User: A nanobody has to hold on to a folded surface of helices and strands, where every polar group it buries must give up water and find a new partner. What chemistry makes that exchange worthwhile on the response regulatory domain of TtrR, the tetrathionate response regulatory protein of Salmonella typhimurium?

Target: TIHLLDDDTAVTNACAFLLESLGYDVKCWTQGADFLAQASLYQAGVVLLDMRMPVLDGQGVHDALRQCGSTLAVVFLTGHGDVPMAVEQMKRGAVDFLQKPVSVKPLQAALERAL

Starting nanobody: QVQLQESGGGLVQPGSSLRLSCAASGFTFSDYYMHWVRQAPGKGPEWVSIIDDNGRPLNYATSVKGRFSISRDNPSKTLYLQMNSLRPEDSAVYYCARTDSYYERGGYRFKINAYRGQGTQVTVSS

Model: Comparing each variant with the running best shows what the predictions favor. Every structure and every effect on binding described here comes from computation rather than experiment. All mutations are in the binder, and numbering runs sequentially along each chain, not by an antibody scheme.

User: What happens with asparagine in place of Ile50, tyrosine in place of Arg109 and leucine in place of Ile112?

Model: This variant scores above the start and becomes the running best. The start has no reliable binding pose, whereas the variant settles into one. In CDR3, Leu112 rests against target Phe17 and makes a backbone hydrogen bond to target Glu20, while Tyr109 lies against target Lys27. Asn50, in CDR2, only grazes target Asn13. Removing a positive charge beside that lysine may help, but the three mutations share the credit.

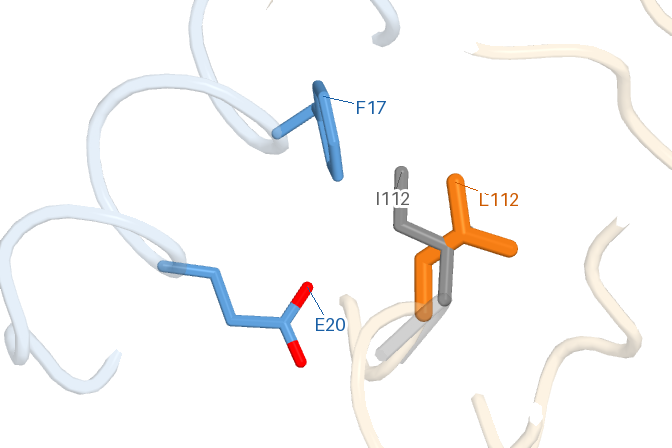
Leucine in place of Ile112 beside target Phe17 and Glu20, with the old side chain gray, the new one orange and target residues blue. Throughout, dashed lines are the polar contacts of just the one model drawn; the discussion ignores those that don't recur across predictions.

User: How about arginine in place of Lys111 and alanine in place of Leu112?

Model: Predicted affinity is lower, so neither is kept. In the running best, Lys111 forms a salt bridge with target Asp25 and Leu112 covers target Phe17; the variant cannot be placed with confidence. Arginine preserves the charge but changes its geometry, and alanine offers much less nonpolar surface. Either could be responsible.

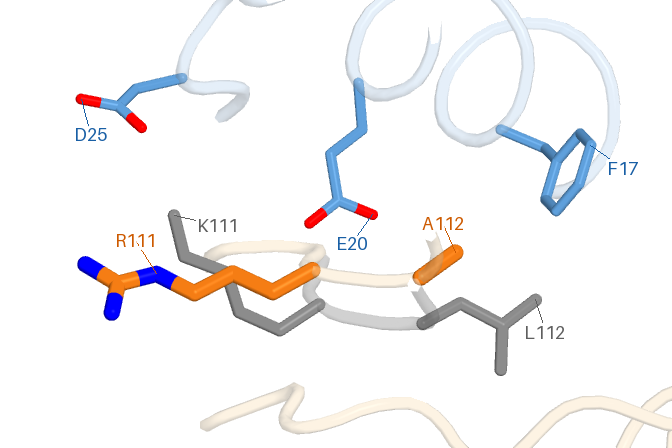
Alanine in place of Leu112 and arginine in place of Lys111, with target Phe17, Glu20 and Asp25.

User: And glycine in place of Arg105?

Model: It is predicted to be advantageous and joins the running best. The CDR3 arginine leans on target Gln38, whereas glycine only brushes target Lys27, Trp29 and Gln38. Those contacts do not explain the gain. Glycine may let the loop turn more easily, or relieve repulsion near the target lysine.

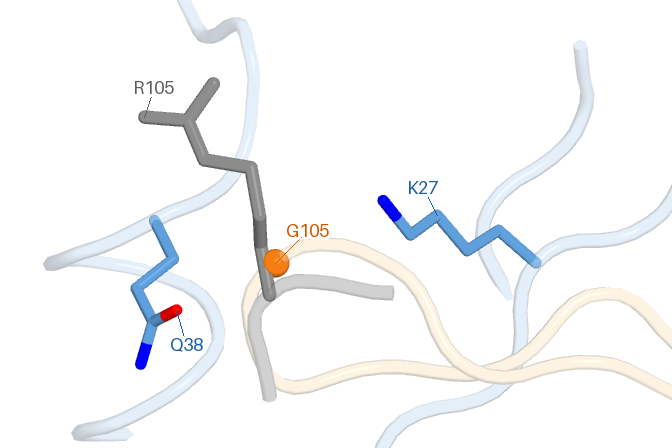
Glycine in place of Arg105, with target Lys27 and Gln38.

User: What about tryptophan in place of each of Glu104, Gly106 and Tyr109?

Model: The variant scores far below the running best and is dropped. Beforehand, Glu104 and Gly106 make backbone hydrogen bonds to target Lys27 and Gln38 respectively, and Tyr109 lies against the same lysine. Afterwards no dependable pose emerges. Three bulky rings may crowd CDR3, and a negative charge disappears too.

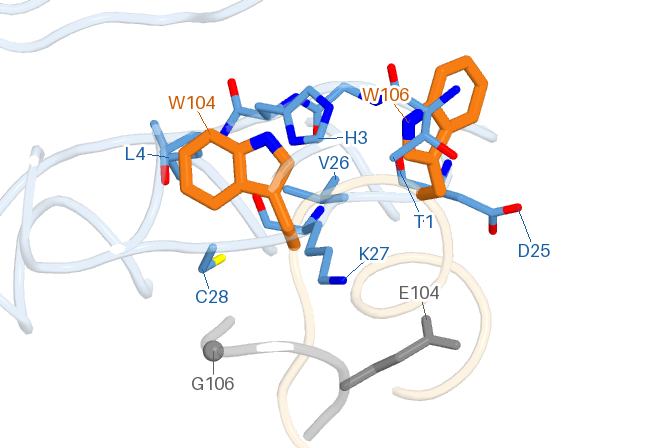
Tryptophan in place of Glu104 and Gly106, laid onto the earlier pose near target Thr1 to Leu4 and Asp25 to Cys28.

User: What comes of aspartate in place of Thr99 and tyrosine in place of Gly106?

Model: Predicted affinity is much higher, and both CDR3 mutations carry forward. Tyr106 keeps the backbone hydrogen bond to target Gln38 and adds packing against target Asp34 and Gln38. Elsewhere, binder Tyr115 now meets target Phe17, while binder Asn113 loses its contacts with target Glu20 and Ser21. The added packing is a plausible cause. However, position 99, which has no consistent target contact before or after, could contribute by reshaping the loop.

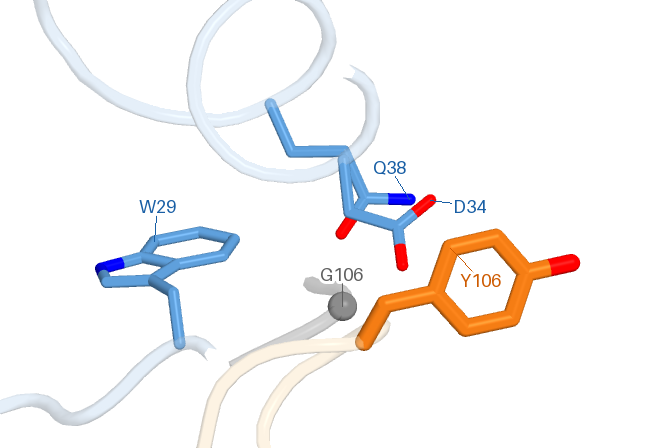
Tyrosine in place of Gly106, with target Trp29, Asp34 and Gln38.

User: How does the design fare with phenylalanine in place of Tyr108 and tyrosine in place of Lys111?

Model: The pair is predicted to be severely damaging and is discarded. Tyr108 normally sits against target Cys28, with a hydrogen bond between their backbones, and Lys111 pairs with target Asp25. The variant's placement is uncertain. It lacks both a hydroxyl and the charge for that salt bridge, and their effects cannot be separated.

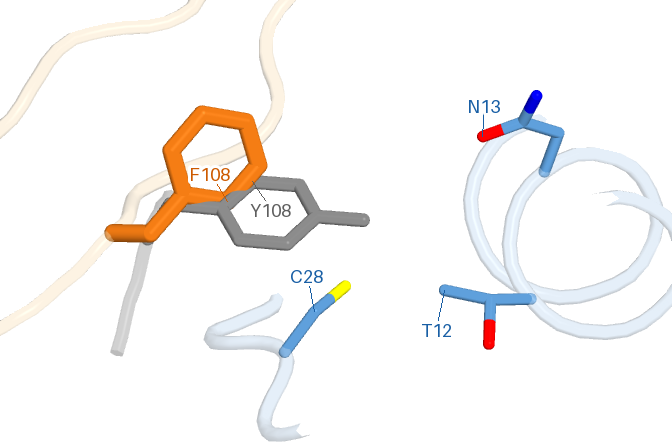
Phenylalanine in place of Tyr108, overlaid on the earlier pose with target Thr12, Asn13 and Cys28.

User: Suppose there is histidine in place of Tyr106, glutamine in place of Tyr108 and glutamate in place of Leu112.

Model: That scores far below the running best, which stands. The original residues cover target Asp34, Gln38, Cys28 and Phe17, and the replacements yield no trustworthy pose. Glutamate would bring a negative charge close to target Phe17 and Glu20, probably a poor match for both, although losing the tyrosines may matter as much.

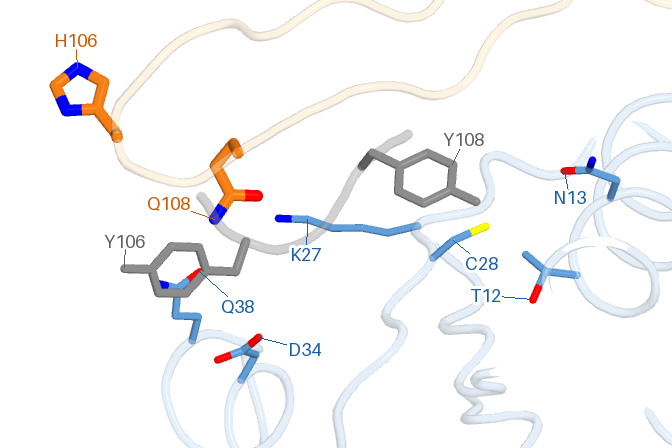
Histidine in place of Tyr106 and glutamine in place of Tyr108, overlaid on the earlier pose near target Cys28, Asp34 and Gln38.

User: What does arginine in place of Gly107 do?

Model: Predicted affinity is far lower, so glycine stays. This CDR3 glycine lightly touches target Lys27, Cys28, Trp29 and Gln38, and with arginine the binder has no settled position. There may be no room for a long side chain, or the loop may need backbone angles that favor glycine.

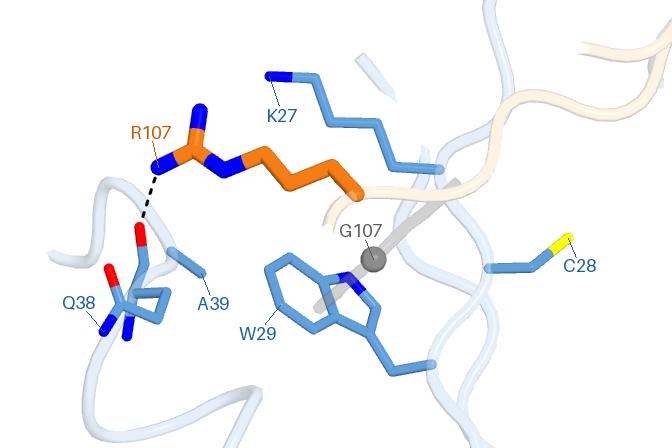
Arginine in place of Gly107, with target Lys27, Cys28, Trp29, Gln38 and Ala39.

User: And tyrosine in place of Glu104?

Model: It is predicted to be strongly damaging and is not kept. In the running best, Glu104 holds target Lys27 through both a salt bridge and a backbone hydrogen bond. Tyrosine merely skims that lysine, and binder Tyr115 also loses contact with target Phe17. This single mutation suggests that an aromatic ring cannot substitute for the charge pair.

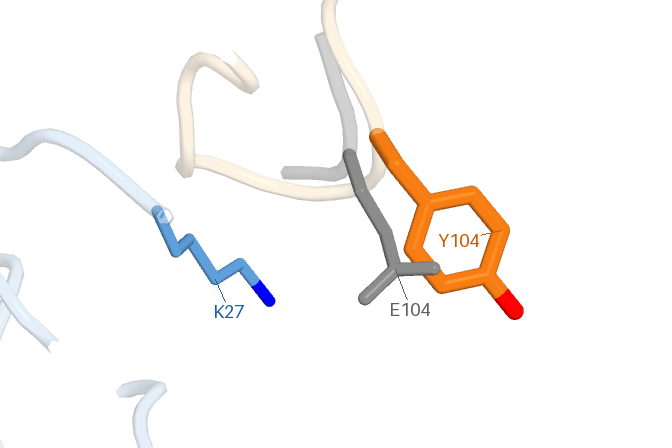
Tyrosine in place of Glu104, with target Lys27.

User: What about glutamine in place of Tyr106, tyrosine in place of Leu112 and tryptophan in place of Tyr115?

Model: The variant scores below the running best and is set aside. Gln106 preserves the contacts with target Asp34 and Gln38. Tyr112 presses against target Phe17 and Glu20 but lacks leucine's backbone hydrogen bond, and Trp115 has only a glancing contact with the phenylalanine that Tyr115 covers. Larger side chains may fit this patch less well.

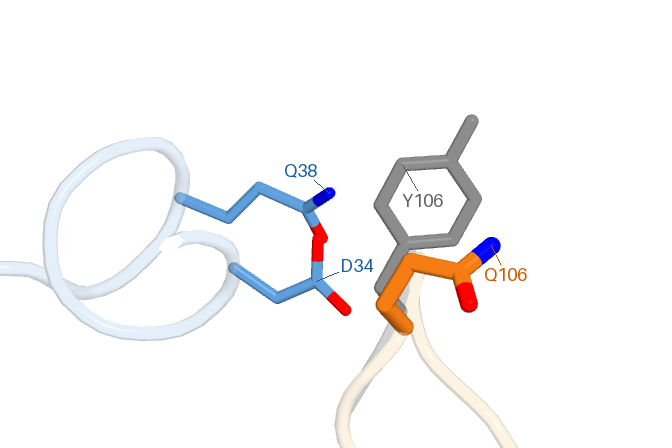
Glutamine in place of Tyr106, with target Asp34 and Gln38.

User: How does lysine in place of Gly107 compare?

Model: It scores far below the running best, and glycine remains. Glycine's light contacts with target Lys27 to Trp29 and Gln38 give way to an uncertain pose, as with arginine. Both replacements are long and positive, so crowding, backbone strain and repulsion from target Lys27 are all possible explanations.

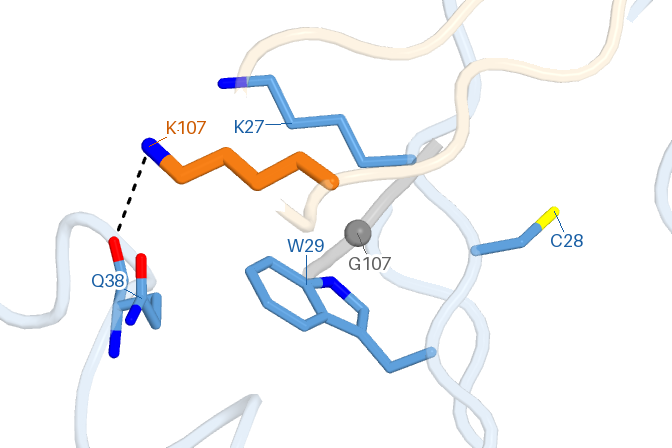
Lysine in place of Gly107, with target Lys27, Cys28, Trp29 and Gln38.

User: What follows from tyrosine in place of Glu104, threonine in place of Leu112 and histidine in place of Tyr115?

Model: Predicted affinity is much lower, and none carries forward. Positions 104 and 115 let go of target Lys27 and Phe17 respectively. Thr112 keeps the backbone hydrogen bond to target Glu20 and gains further hydrogen bonding there, but no longer covers target Phe17. The binder shifts, and its Tyr106 loses the backbone bond to target Gln38. Tyr104 is very damaging alone, so the role of the other two is unclear.

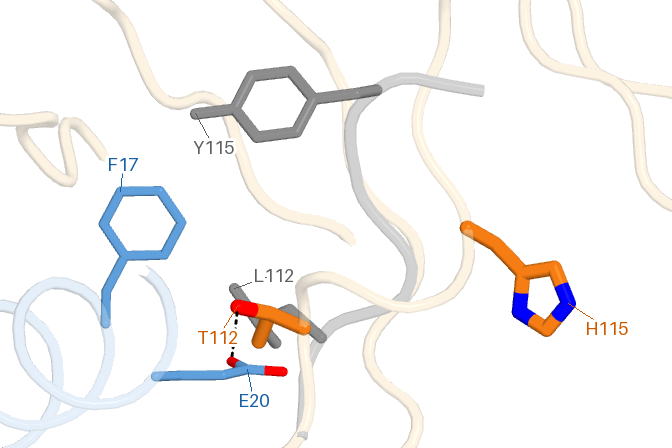
Threonine in place of Leu112 and histidine in place of Tyr115, with target Phe17 and Glu20.

User: Consider aspartate in place of Glu104, tyrosine in place of Phe110 and proline in place of Leu112.

Model: Together they are predicted to be highly damaging and are rejected. Phe110 nestles against target Asn13, Ala16 and Phe17 while its backbone pairs with that of target Val26; the variant has no reliable pose. An added hydroxyl may be hard to bury there. Aspartate may also fall short of target Lys27, and proline lacks the amide hydrogen that Leu112 may donate to target Glu20.

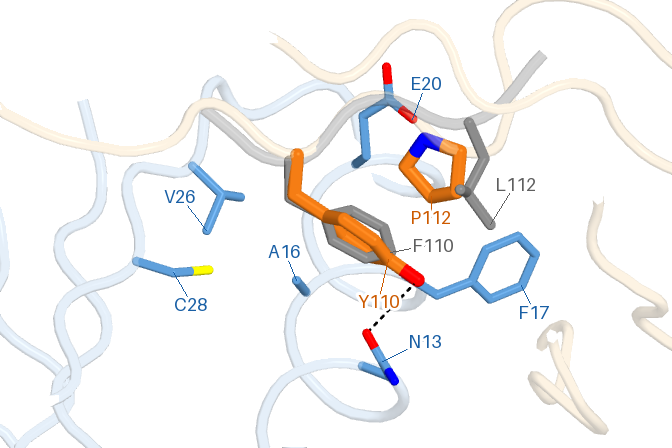
Tyrosine in place of Phe110 and proline in place of Leu112, near target Asn13, Ala16, Phe17, Glu20 and Val26.

User: What about lysine in place of Tyr106 and isoleucine in place of Tyr115?

Model: The pair is predicted to be tolerated, scoring about level with the running best, which stays unchanged. Lys106 reproduces tyrosine's packing against target Asp34 and Gln38 and its backbone hydrogen bond. Ile115 loses steady contact with target Phe17, and binder Pro45 parts from target Ser21. Neither tyrosine appears indispensable, though a gain at one position could mask a loss at the other.

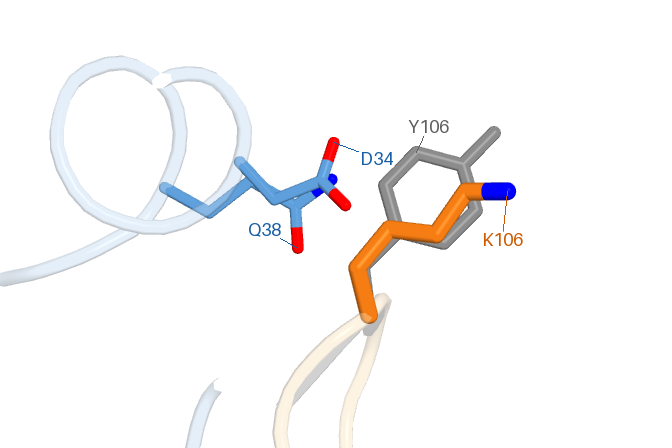
Lysine in place of Tyr106, with target Asp34 and Gln38.

User: And histidine in place of Gly107, leucine in place of Tyr108 and histidine in place of Leu112?

Model: This variant scores far below the running best and is dropped. The original residues lie along target Lys27 to Trp29 and against target Phe17, but the new contacts cannot be assigned confidently. The result fits a need for glycine at 107, although the accompanying mutations prevent a clean test.

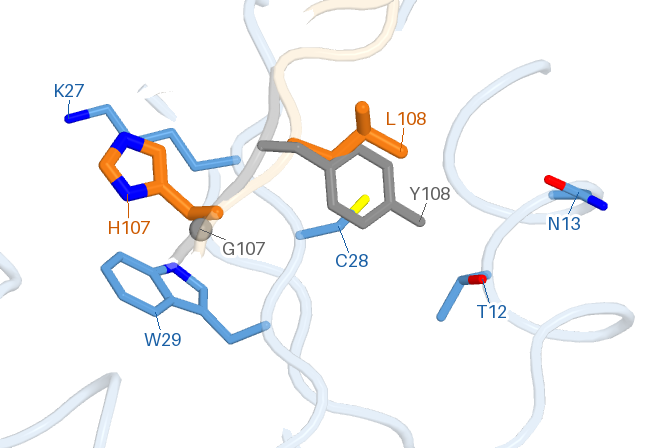
Leucine in place of Tyr108 and histidine in place of Gly107, with target Thr12, Asn13 and Lys27 to Trp29.

User: What happens with glycine in place of Tyr106 and aspartate in place of Tyr109?

Model: Predicted affinity is lower, so both tyrosines stay. Gly106 gives up the packing against target Asp34 and Gln38 and the backbone bond, only grazing target Trp29 and Gln38. Asp109 trades packing against target Lys27 for a salt bridge, but binder Glu104 loses its own bridge to that lysine, suggesting that the acids compete. Binder Phe110 gains contact with target Glu20, apparently without making up the difference.

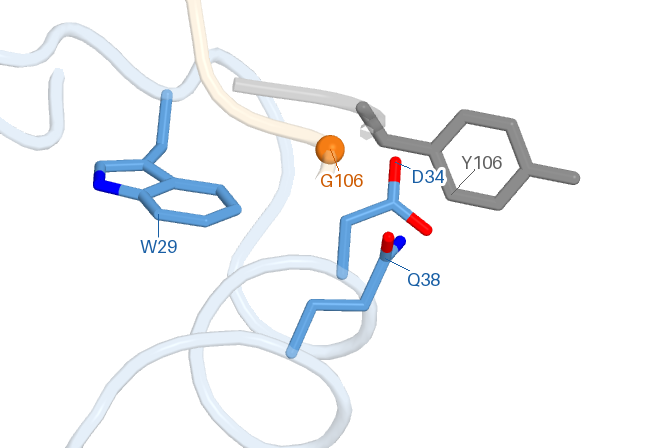
Glycine in place of Tyr106, with target Trp29, Asp34 and Gln38.

User: How about leucine in place of Asn50, glutamine in place of Glu104 and lysine in place of Tyr108?

Model: The combination is predicted to be very damaging and is not adopted. Asn50 hardly touches target Asn13, whereas Glu104 and Tyr108 engage target Lys27 and Cys28; the variant finds no convincing pose. Removing a negative charge and adding a positive one near that lysine is a plausible cause, though no mutation is isolated.

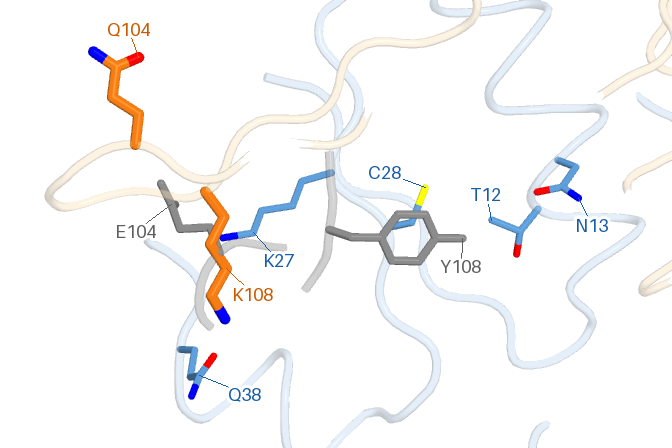
Lysine in place of Tyr108 and glutamine in place of Glu104, laid onto the earlier pose near target Asn13, Lys27 and Cys28.

User: Which design is best overall?

Model: The one carrying Asn50, Asp99, Gly105, Tyr106, Tyr109 and Leu112. It scores far above the start, and its interface is predicted with confidence.

Final nanobody: QVQLQESGGGLVQPGSSLRLSCAASGFTFSDYYMHWVRQAPGKGPEWVSNIDDNGRPLNYATSVKGRFSISRDNPSKTLYLQMNSLRPEDSAVYYCARDDSYYEGYGYYFKLNAYRGQGTQVTVSS

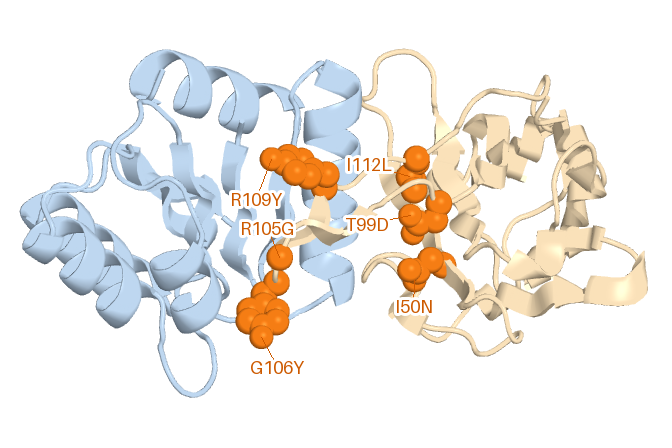
The whole final complex, with the target pale blue, the binder pale orange and side chains that differ from the start as orange spheres.

User: What does this target want from a binder?

Model: The predictions favor a CDR3 that runs along the target strand, with binder Tyr108 and Phe110 pairing backbone to backbone with target Cys28 and Val26. Complementary charges flank this pairing: binder Glu104 meets target Lys27, and binder Lys111 meets target Asp25. Binder Tyr109 adds neutral packing against the target lysine.

They also favor a nonpolar cradle for target Phe17, built from binder Phe110, Leu112 and the seemingly more replaceable Tyr115, plus framework Val37, Pro45 and Trp47. Binder Asn59 extends the interface to target Thr9 and Ala10, though neither it nor the framework is varied here. Within the loop, glycine is preferred at 105 and 107, while 106 appears to suit a side chain long enough to lie against target Asp34 and Gln38, such as tyrosine or lysine.

The clearest things to avoid are long positive side chains at 107 and trading Glu104 for tyrosine. Combined mutations argue more tentatively against disturbing binder Tyr108, Phe110, Lys111 or Leu112, and against adding a second acid to compete for target Lys27.